# Fitting a Minibinder to the Ribosomal Silencing Factor RsfS

The starting design is an 82-residue helical minibinder that lies across strands and loops of bacterial RsfS.

Target sequence: MNDTKILIEKIKEGIQEKKGKNIIIADLTSIEDTICKYFVICQGNSPSQVNAIVDSVKEFAREGADSKPTAIDGLRNAEWVAMDYSDVLVHVFLPEVRSFYNLEHLWADAKLTQIPDLD

Starting binder: MSKKEEIKELRKELQEYYASKGEEEDGNVAVGFFLTAAVVAVGNSSPEDIEKAKKFLIEAIEKNKNDPELLRILKEALEIIQ

In silico complex, binder last:
């Protein structure tokens, strides 16, 4: 329980370190029988920034939460990168791709928390 | 085996696929689509949300036509959630 909260905090910090924007945490714990507990969704303004955010998330999660992803994909195009941390799924999008898929509003029962952007 | 258990097994196969490829480089987009669809499909979801999950998996299948192992995993996931 506390390890997942620590992991989410470190993921958030990693996104913020590389100026990731519009961070949303979708809490799925009220949805019975799901295979994960949280989505963390954010955006970068270019493929370079998306990759930088992904690298930063890997570093912060490893150093601060002793966690490494069990799978990552989408890296070549860097339009939507997904990172599987088991109970936490991280999604890093380009803005137009994020708007198209609209993942944070997919589940009616998910509780959404928006993390204010850092300047 | 329940839908949830079947999807968990496919998730393990997907994890093993990426472990065998190394951690850093791929051109695939299977994880985002699979996990998004699987969460919707095995939870207590509406028919509308299940249809969105099917569309996600169909797009993932299209994007991964050149990778037989990912294609198999994605097609099995689609069959499970139908």
């Amino acid at each position: 329980m506390n390890d997942t909260k620590i992991l989410i905090e470190k993921i958030k910090e990693g996104i913020q370190e590389k100026k990731g924007k519009n961070i949303i945490i979708a809490d799925l714990t009220s949805i019975e029988d799901t295979i994960c507990k949280y989505f963390v969704i954010c955006q970068g303004n270019s493929p370079s920034q998306v990759n930088a955010i992904v690298d930063s998330v890997k570093e912060f999660a490893r150093e601060g939460a002793d966690s490494k992803p069990t799978a990552i994909d989408g890296l070549r195009n860097a339009e939507w990168v997904a990172m599987d941390y088991s109970d936490v799924l991280v999604h890093v999008f380009l803005p137009e791709v994020r708007s198209f898929y609209n993942l944070e509003h997919l589940w009616a029962d998910a509780k959404l928390t928006q993390i204010p952007d850092l300047d | 085996m329940s839908k949830k258990e079947e999807i968990k097994e496919l998730r393990k196969e997907l994890q093993e696929y990426y472990a065998s490829k190394g951690e850093e480089e791929d051109g695939n987009v299977a994880v985002g689509f699979f996990l998004t669809a699987a969460v919707v499909a095995v939870g207590n979801s509406s028919p509308e949300d299940i249809e969105k999950a099917k569309k996600f998996l169909i797009e993932a299948i299209e994007k991964n036509k050149n990778d037989p192992e990912l294609l198999r995993i994605l097609k099995e996931a689609l069959e499970i959630i139908q």

The binder's first helix reaches from target Asp33 to target Asp73, with binder Arg11 forming a salt bridge to target Asp84 along the way. The second helix presents mostly nonpolar side chains to a surface that includes target Ile35, Trp80, Ala82 and Trp107. The third rests on target Tyr101, Leu103 and Leu106.

Every structure and binding effect here is computed, a judgment drawn from predicted interfaces with no measurement behind it. Each design is compared with the baseline, meaning the best design so far.

## The second helix and the loop before it

What does Phe33Met do to the binder's second helix? Predicted affinity is essentially unchanged, and Phe33 stays. Methionine lies against target Trp80 and Tyr101 just as phenylalanine does, which suggests that a flexible nonpolar chain can stand in for the ring.

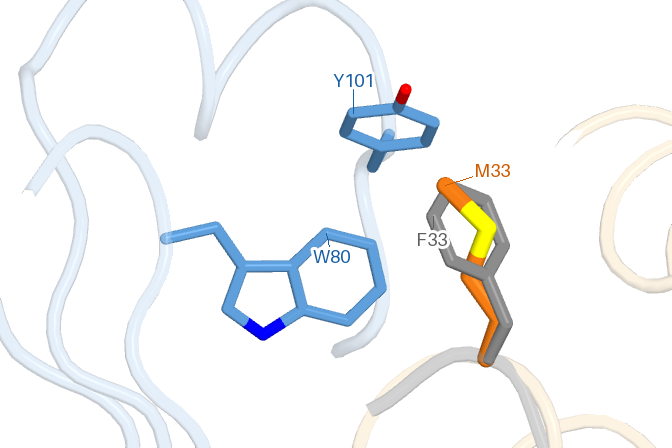
Phe33Met beside target Trp80 and Tyr101, with the old side chain in gray, the new one in orange and target residues in blue. Only one of the repeated predictions is pictured each time, with dashes for its possible hydrogen bonds; the text goes by what most predictions agree on, which may be fewer bonds.

How does Val31Ala fare on the same helix? It underperforms in silico. Valine touches target Asp73 and Ala82. Alanine keeps the Asp73 contact and the backbone hydrogen bond to it, but no longer reaches Ala82, probably leaving space unfilled against the target's strands.

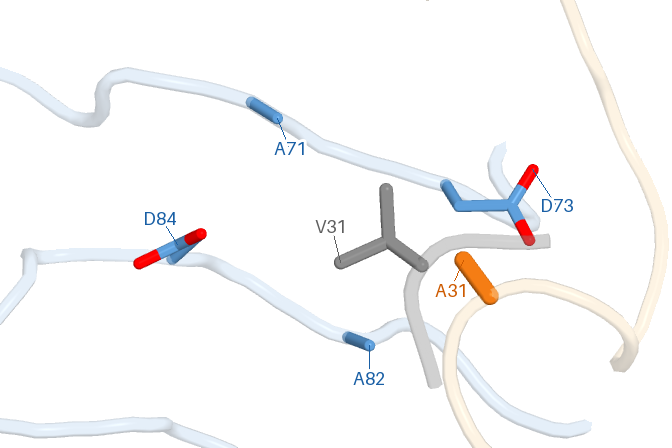
Val31Ala with target Ala71, Asp73, Ala82 and Asp84.

And Glu23Ile, in the binder's loop? The modelled interaction gets weaker. Glutamate has no consistent partner in this baseline, and isoleucine only grazes target Thr70, while binder Val39 loses touch with target Phe39. The local contacts explain little, though removing a negative charge may matter.

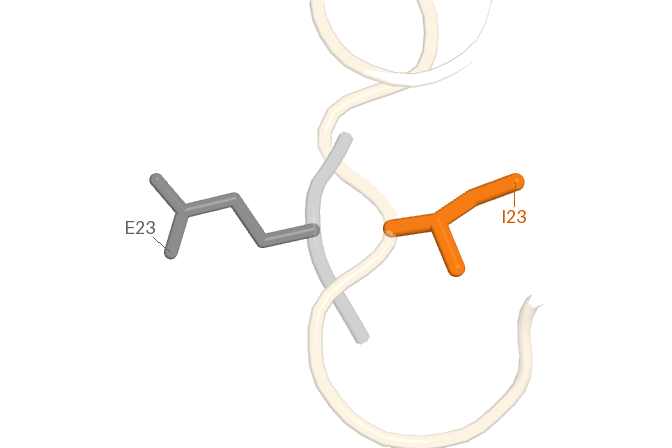
Glu23Ile, with the old binder overlaid on the new pose and no target residue near enough to draw.

What about Val31Leu? This design outperforms the start in silico and becomes the baseline. Leucine keeps valine's contacts with target Asp73 and Ala82 and extends to Ala71 and Ile72. The longer nonpolar side chain seems to fill this patch more completely. Elsewhere, binder Glu23 gains a salt bridge to target Lys58.

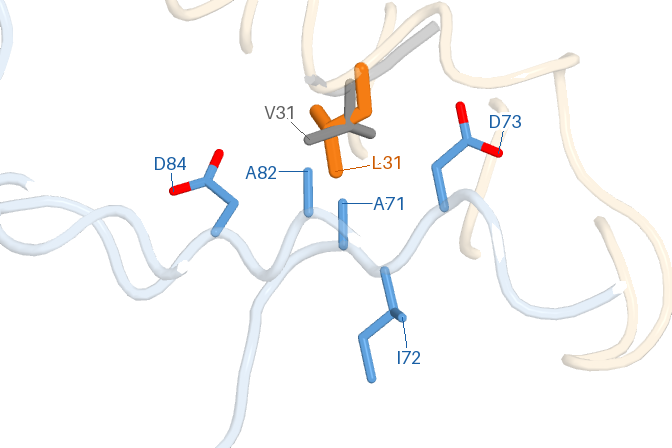
Val31Leu among target Ala71, Ile72, Asp73, Ala82 and Asp84.

## Around target Ile35 and Asp84

How does the binder's second helix respond to Leu35Phe? The mutation is predicted to destabilize the complex. Phenylalanine keeps leucine's contacts with target Asp84 and Leu89 and adds target Ile35. However, binder Val39 loses its own contact with that isoleucine, and binder Gln15 stops packing on target Thr70. The ring may be gaining ground at its neighbours' expense.

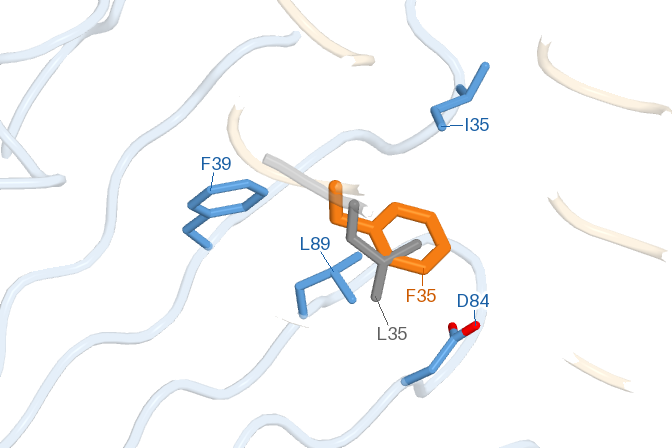
Leu35Phe with target Ile35, Phe39, Asp84 and Leu89.

What happens with Val39Tyr, one turn further along? Predicted affinity decreases, so valine remains. Valine sits against target Ile35, Cys36 and Trp107, whereas tyrosine keeps only Trp107. In this model, the larger side chain appears not to settle into the patch that valine covers.

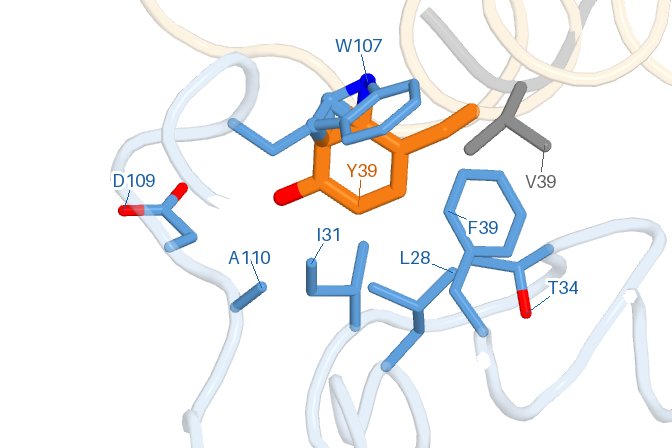
Val39Tyr with nearby target residues, including Leu28, Thr34, Phe39 and Trp107.

What comes of Arg11Tyr in the binder's first helix? The design underperforms the baseline in silico. Arginine pairs with target Asp84 and hydrogen-bonds to the backbone of target Ile35 and Ser86. Tyrosine touches Ile35 and hydrogen-bonds to Asp84, but gives up the salt bridge and those backbone bonds. Binder Gln15 also lets go of target Thr70. A neutral hydroxyl is probably a poor substitute for a charged group that can donate hydrogen bonds in several directions.

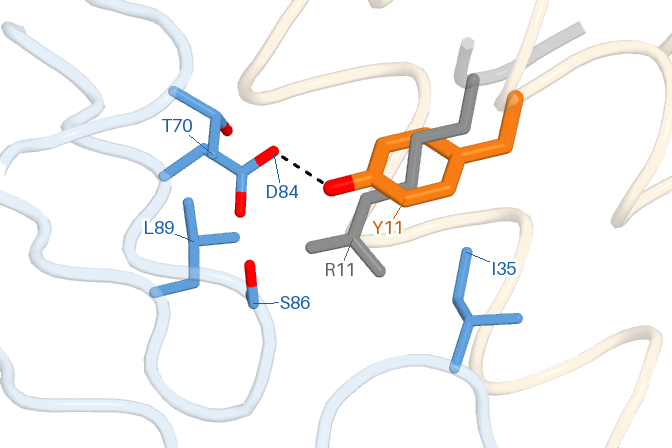
Arg11Tyr with target Ile35, Thr70, Asp84, Ser86 and Leu89.

## Along the target strand carrying Asp73

Where does Tyr18Ala leave the binder? The modelled interaction gets much weaker, and the prediction no longer places the binder with confidence. Tyrosine lies on target Ala71 and Asp73 and hydrogen-bonds to the latter. Alanine has neither ring nor hydroxyl, so the result suggests an anchoring role without revealing which feature matters more.

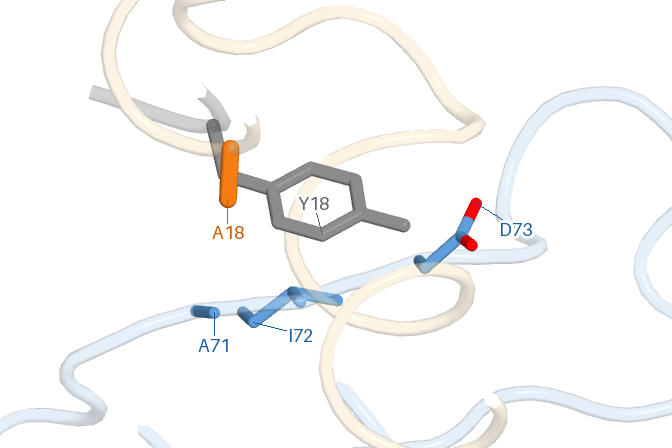
Tyr18Ala overlaid on the earlier design's pose, with target Ala71, Ile72 and Asp73.

Does Glu23Asp make a difference in the binder's loop? Predicted affinity holds about level, and the baseline keeps glutamate. The shorter aspartate loses the salt bridge to target Lys58 and finds no regular partner. That particular bridge therefore looks dispensable, at least while the negative charge remains.

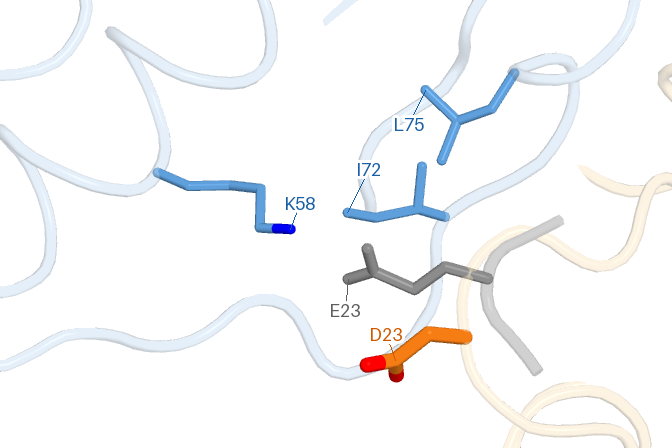
Glu23Asp with target Lys58, Ile72 and Leu75.

How about Val29Asn, at the end of that loop? It is predicted to stabilize the complex and joins Leu31 in the new baseline. Both valine and asparagine pack against target Trp80 and make a backbone hydrogen bond to target Asp73, so the contacts do not explain the gain. Asparagine often suits turns and the starts of helices, and it may favor the local backbone shape.

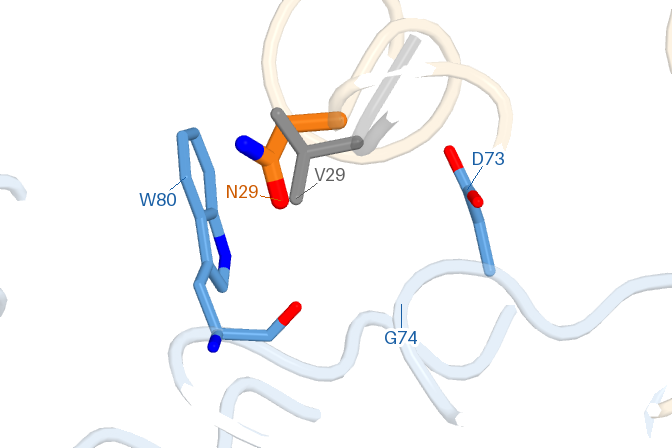
Val29Asn with target Asp73, Gly74 and Trp80.

## The second helix's contact face

What does Leu35Phe do with binder Asn29 in place? It again underperforms in silico. The ring adds target Ile35 and Cys36 to leucine's contacts, and binder Val39 loses those very residues. Binder Gln15 also drops a hydrogen bond to target Asp84. New contacts from binder Asp26 and Ala38 evidently do not compensate, and crowding remains a plausible explanation.

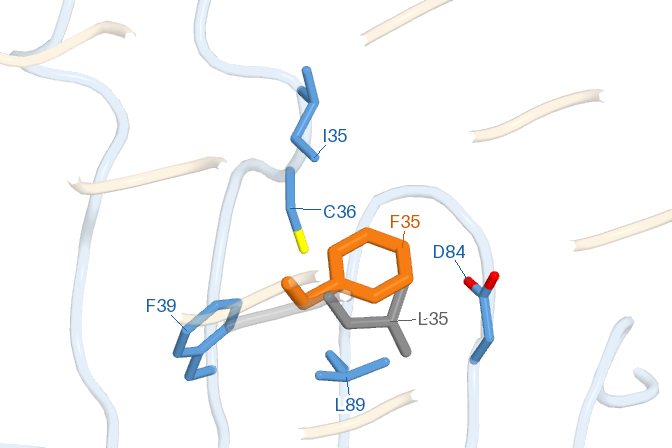
Leu35Phe with target Ile35, Cys36, Phe39, Asp84 and Leu89.

What follows from Leu31Val, which restores the binder's original residue? Predicted affinity decreases sharply. Valine withdraws from target Ala71 and Ile72, and binder Asn29 loses its backbone hydrogen bond to target Asp73. Leucine's reach may help hold the neighbouring loop in position as well as fill its own site.

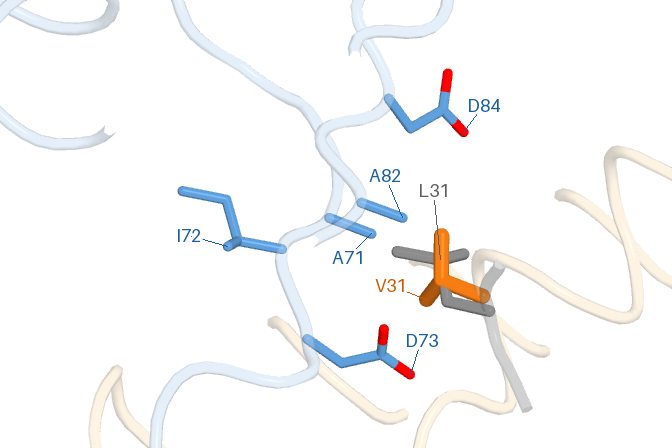
Leu31Val with target Ala71, Ile72, Asp73, Ala82 and Asp84.

And Leu31Glu at the same position? The modelled interaction weakens, so leucine stays. Glutamate retains the contacts with target Asp73 but loses Ala71, Ile72 and Ala82, and it brings a negative charge close to target Asp84. Despite some new backbone hydrogen bonds elsewhere, lost packing and charge repulsion likely outweigh any benefit of its length.

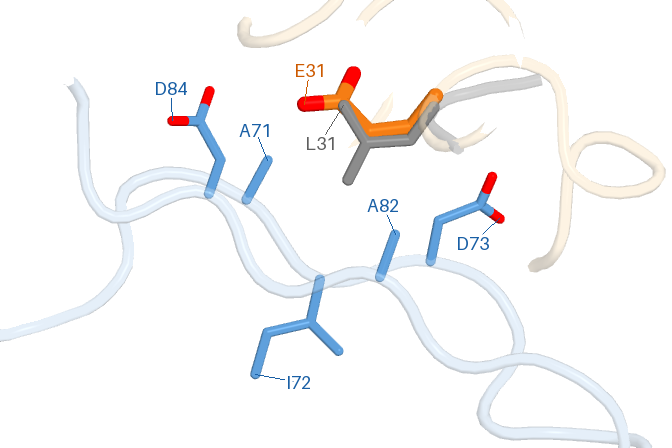
Leu31Glu with target Ala71, Ile72, Asp73, Ala82 and Asp84.

How does Val39Tyr fare on the present baseline? This time predicted affinity increases, and the mutation is carried forward with Asn29 and Leu31. Valine here touches target Ile35 and Cys36, while tyrosine spreads across target Leu28, Ile35, Phe39 and Trp107, a nonpolar surface well suited to a ring. Binder Ala38 also gains target Ile35, and binder Asp26 bonds to the backbone of target Gly74 and Leu75.

The earlier Val39Tyr design differs only in having valine at binder position 29. That distant residue may influence how the helix sits, so a mutation rejected on one baseline can deserve another look on the next.

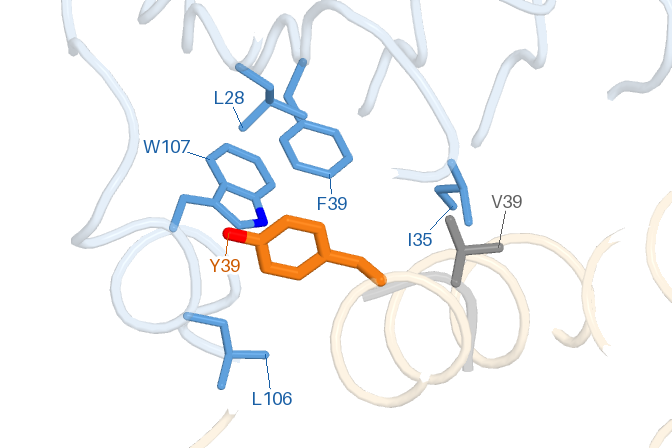
Val39Tyr, with the old binder overlaid on the new pose, beside target Leu28, Ile35, Phe39, Leu106 and Trp107.

## The loop and the three helices

What is the effect of Glu23Gln in the binder's loop? It is predicted to destabilize the complex substantially. Glutamate now pairs with target Lys58 and rests on target Leu75, whereas glutamine only brushes Lys58 and Ile72. Binder Asn29, Ala38 and Val42 lose contacts too. Aspartate was tolerated without the salt bridge and both neutral replacements fall behind, so the charge itself may be what counts, although these comparisons use different baselines.

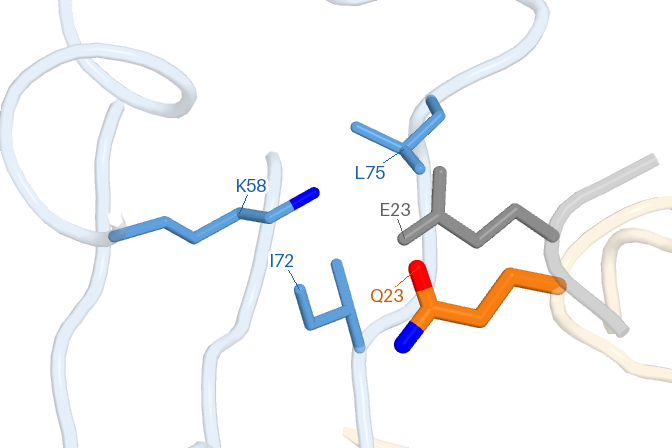
Glu23Gln with target Lys58, Ile72 and Leu75.

How does the binder's third helix take Phe56Trp? The design underperforms by a wide margin in silico. Tryptophan keeps phenylalanine's contacts with target Tyr101 and Leu103 and adds Leu106. Meanwhile, binder Glu59 stops packing on target Tyr101, and binder Tyr39 leaves target Ile35. The bulkier ring may disturb the fit of the surrounding helices.

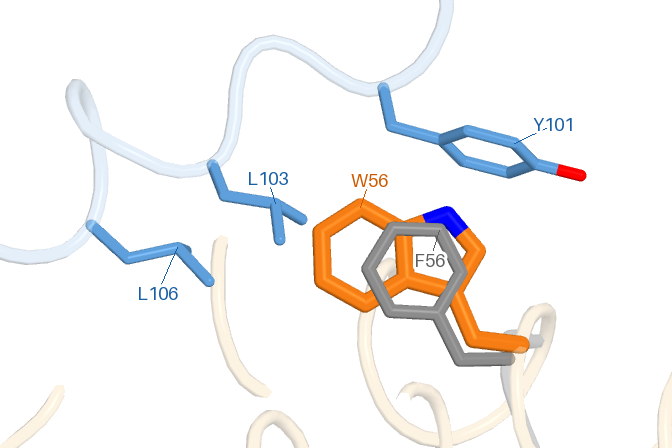
Phe56Trp with target Tyr101, Leu103 and Leu106.

What about Ala30Tyr, at the start of the binder's second helix? The modelled interaction gets far weaker. Alanine contributes only a backbone hydrogen bond to target Asp73. Tyrosine keeps it, packs on target Ala71, Asp73 and Asp84, and hydrogen-bonds to Asp84. But the whole binder shifts, breaking its Lys4 salt bridge to target Asp33 and its Gln15 packing on target Thr70, while other contacts form. There is probably no room for the ring in the original pose.

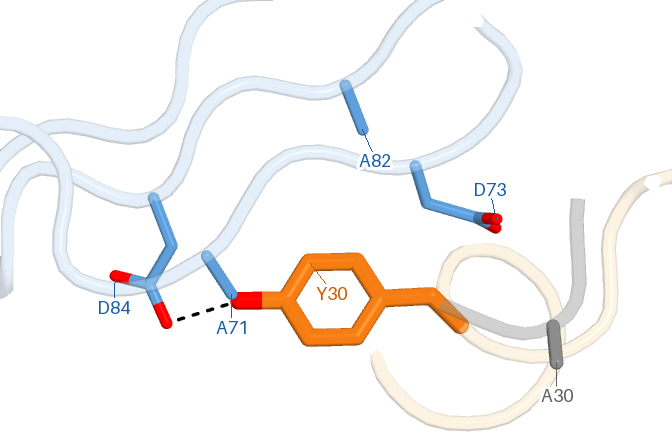
Ala30Tyr with target Ala71, Asp73, Ala82 and Asp84.

What does Lys4Glu change near the binder's N-terminus? Predicted affinity stays about the same, and lysine is retained. The mutation replaces a salt bridge to target Asp33 with a pairing of like charges. Such indifference suggests a peripheral contact, where water can screen the charges.

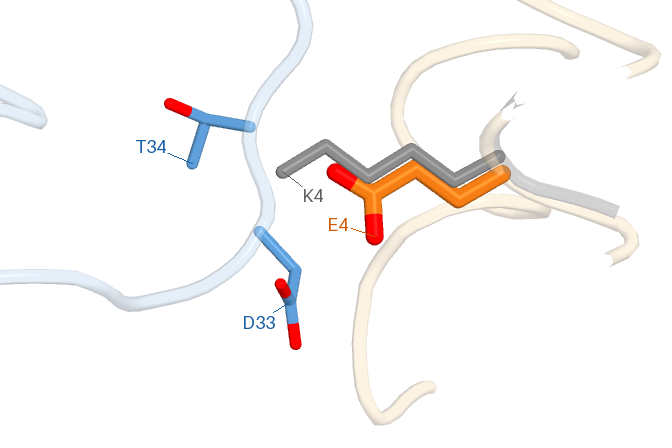
Lys4Glu with target Asp33 and Thr34.

## What RsfS wants from a binder

The best design carries Val29Asn/Val31Leu/Val39Tyr. It far outperforms the start in silico, and its interface is predicted with confidence.

Final binder: MSKKEEIKELRKELQEYYASKGEEEDGNNALGFFLTAAYVAVGNSSPEDIEKAKKFLIEAIEKNKNDPELLRILKEALEIIQ

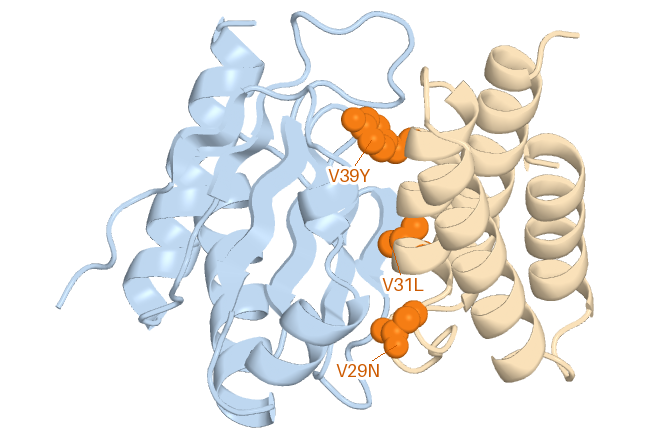
The whole final complex, with the target in pale blue, the binder in pale orange and the side chains that differ from the start as orange spheres.

The predictions favor a binder built around the target strand from Ala71 to Asp73. Binder Tyr18 supplies a ring and a hydroxyl there, and binder position 31 does best with leucine, which is nonpolar and long enough to span the strand and target Ala82. Nearby, they favor a small residue at binder position 30 and asparagine over valine at 29.

Tyrosine at binder position 39 is favored for covering target Leu28, Ile35, Phe39 and Trp107, but only in the background containing Asn29. The predictions also favor arginine at binder position 11, facing target Asp84, and an acidic residue at 23. They are more relaxed about binder position 33, which accepts phenylalanine or methionine, and position 4, which accepts either charge.

The changes to avoid, by these predictions, are trimming binder Tyr18 or Leu31, placing an acid at binder position 31 near target Asp84, and neutralizing Arg11 or Glu23. Larger rings at binder positions 30, 35 and 56 are also disfavored: each touches more of the target, yet each costs contacts elsewhere and lowers predicted affinity.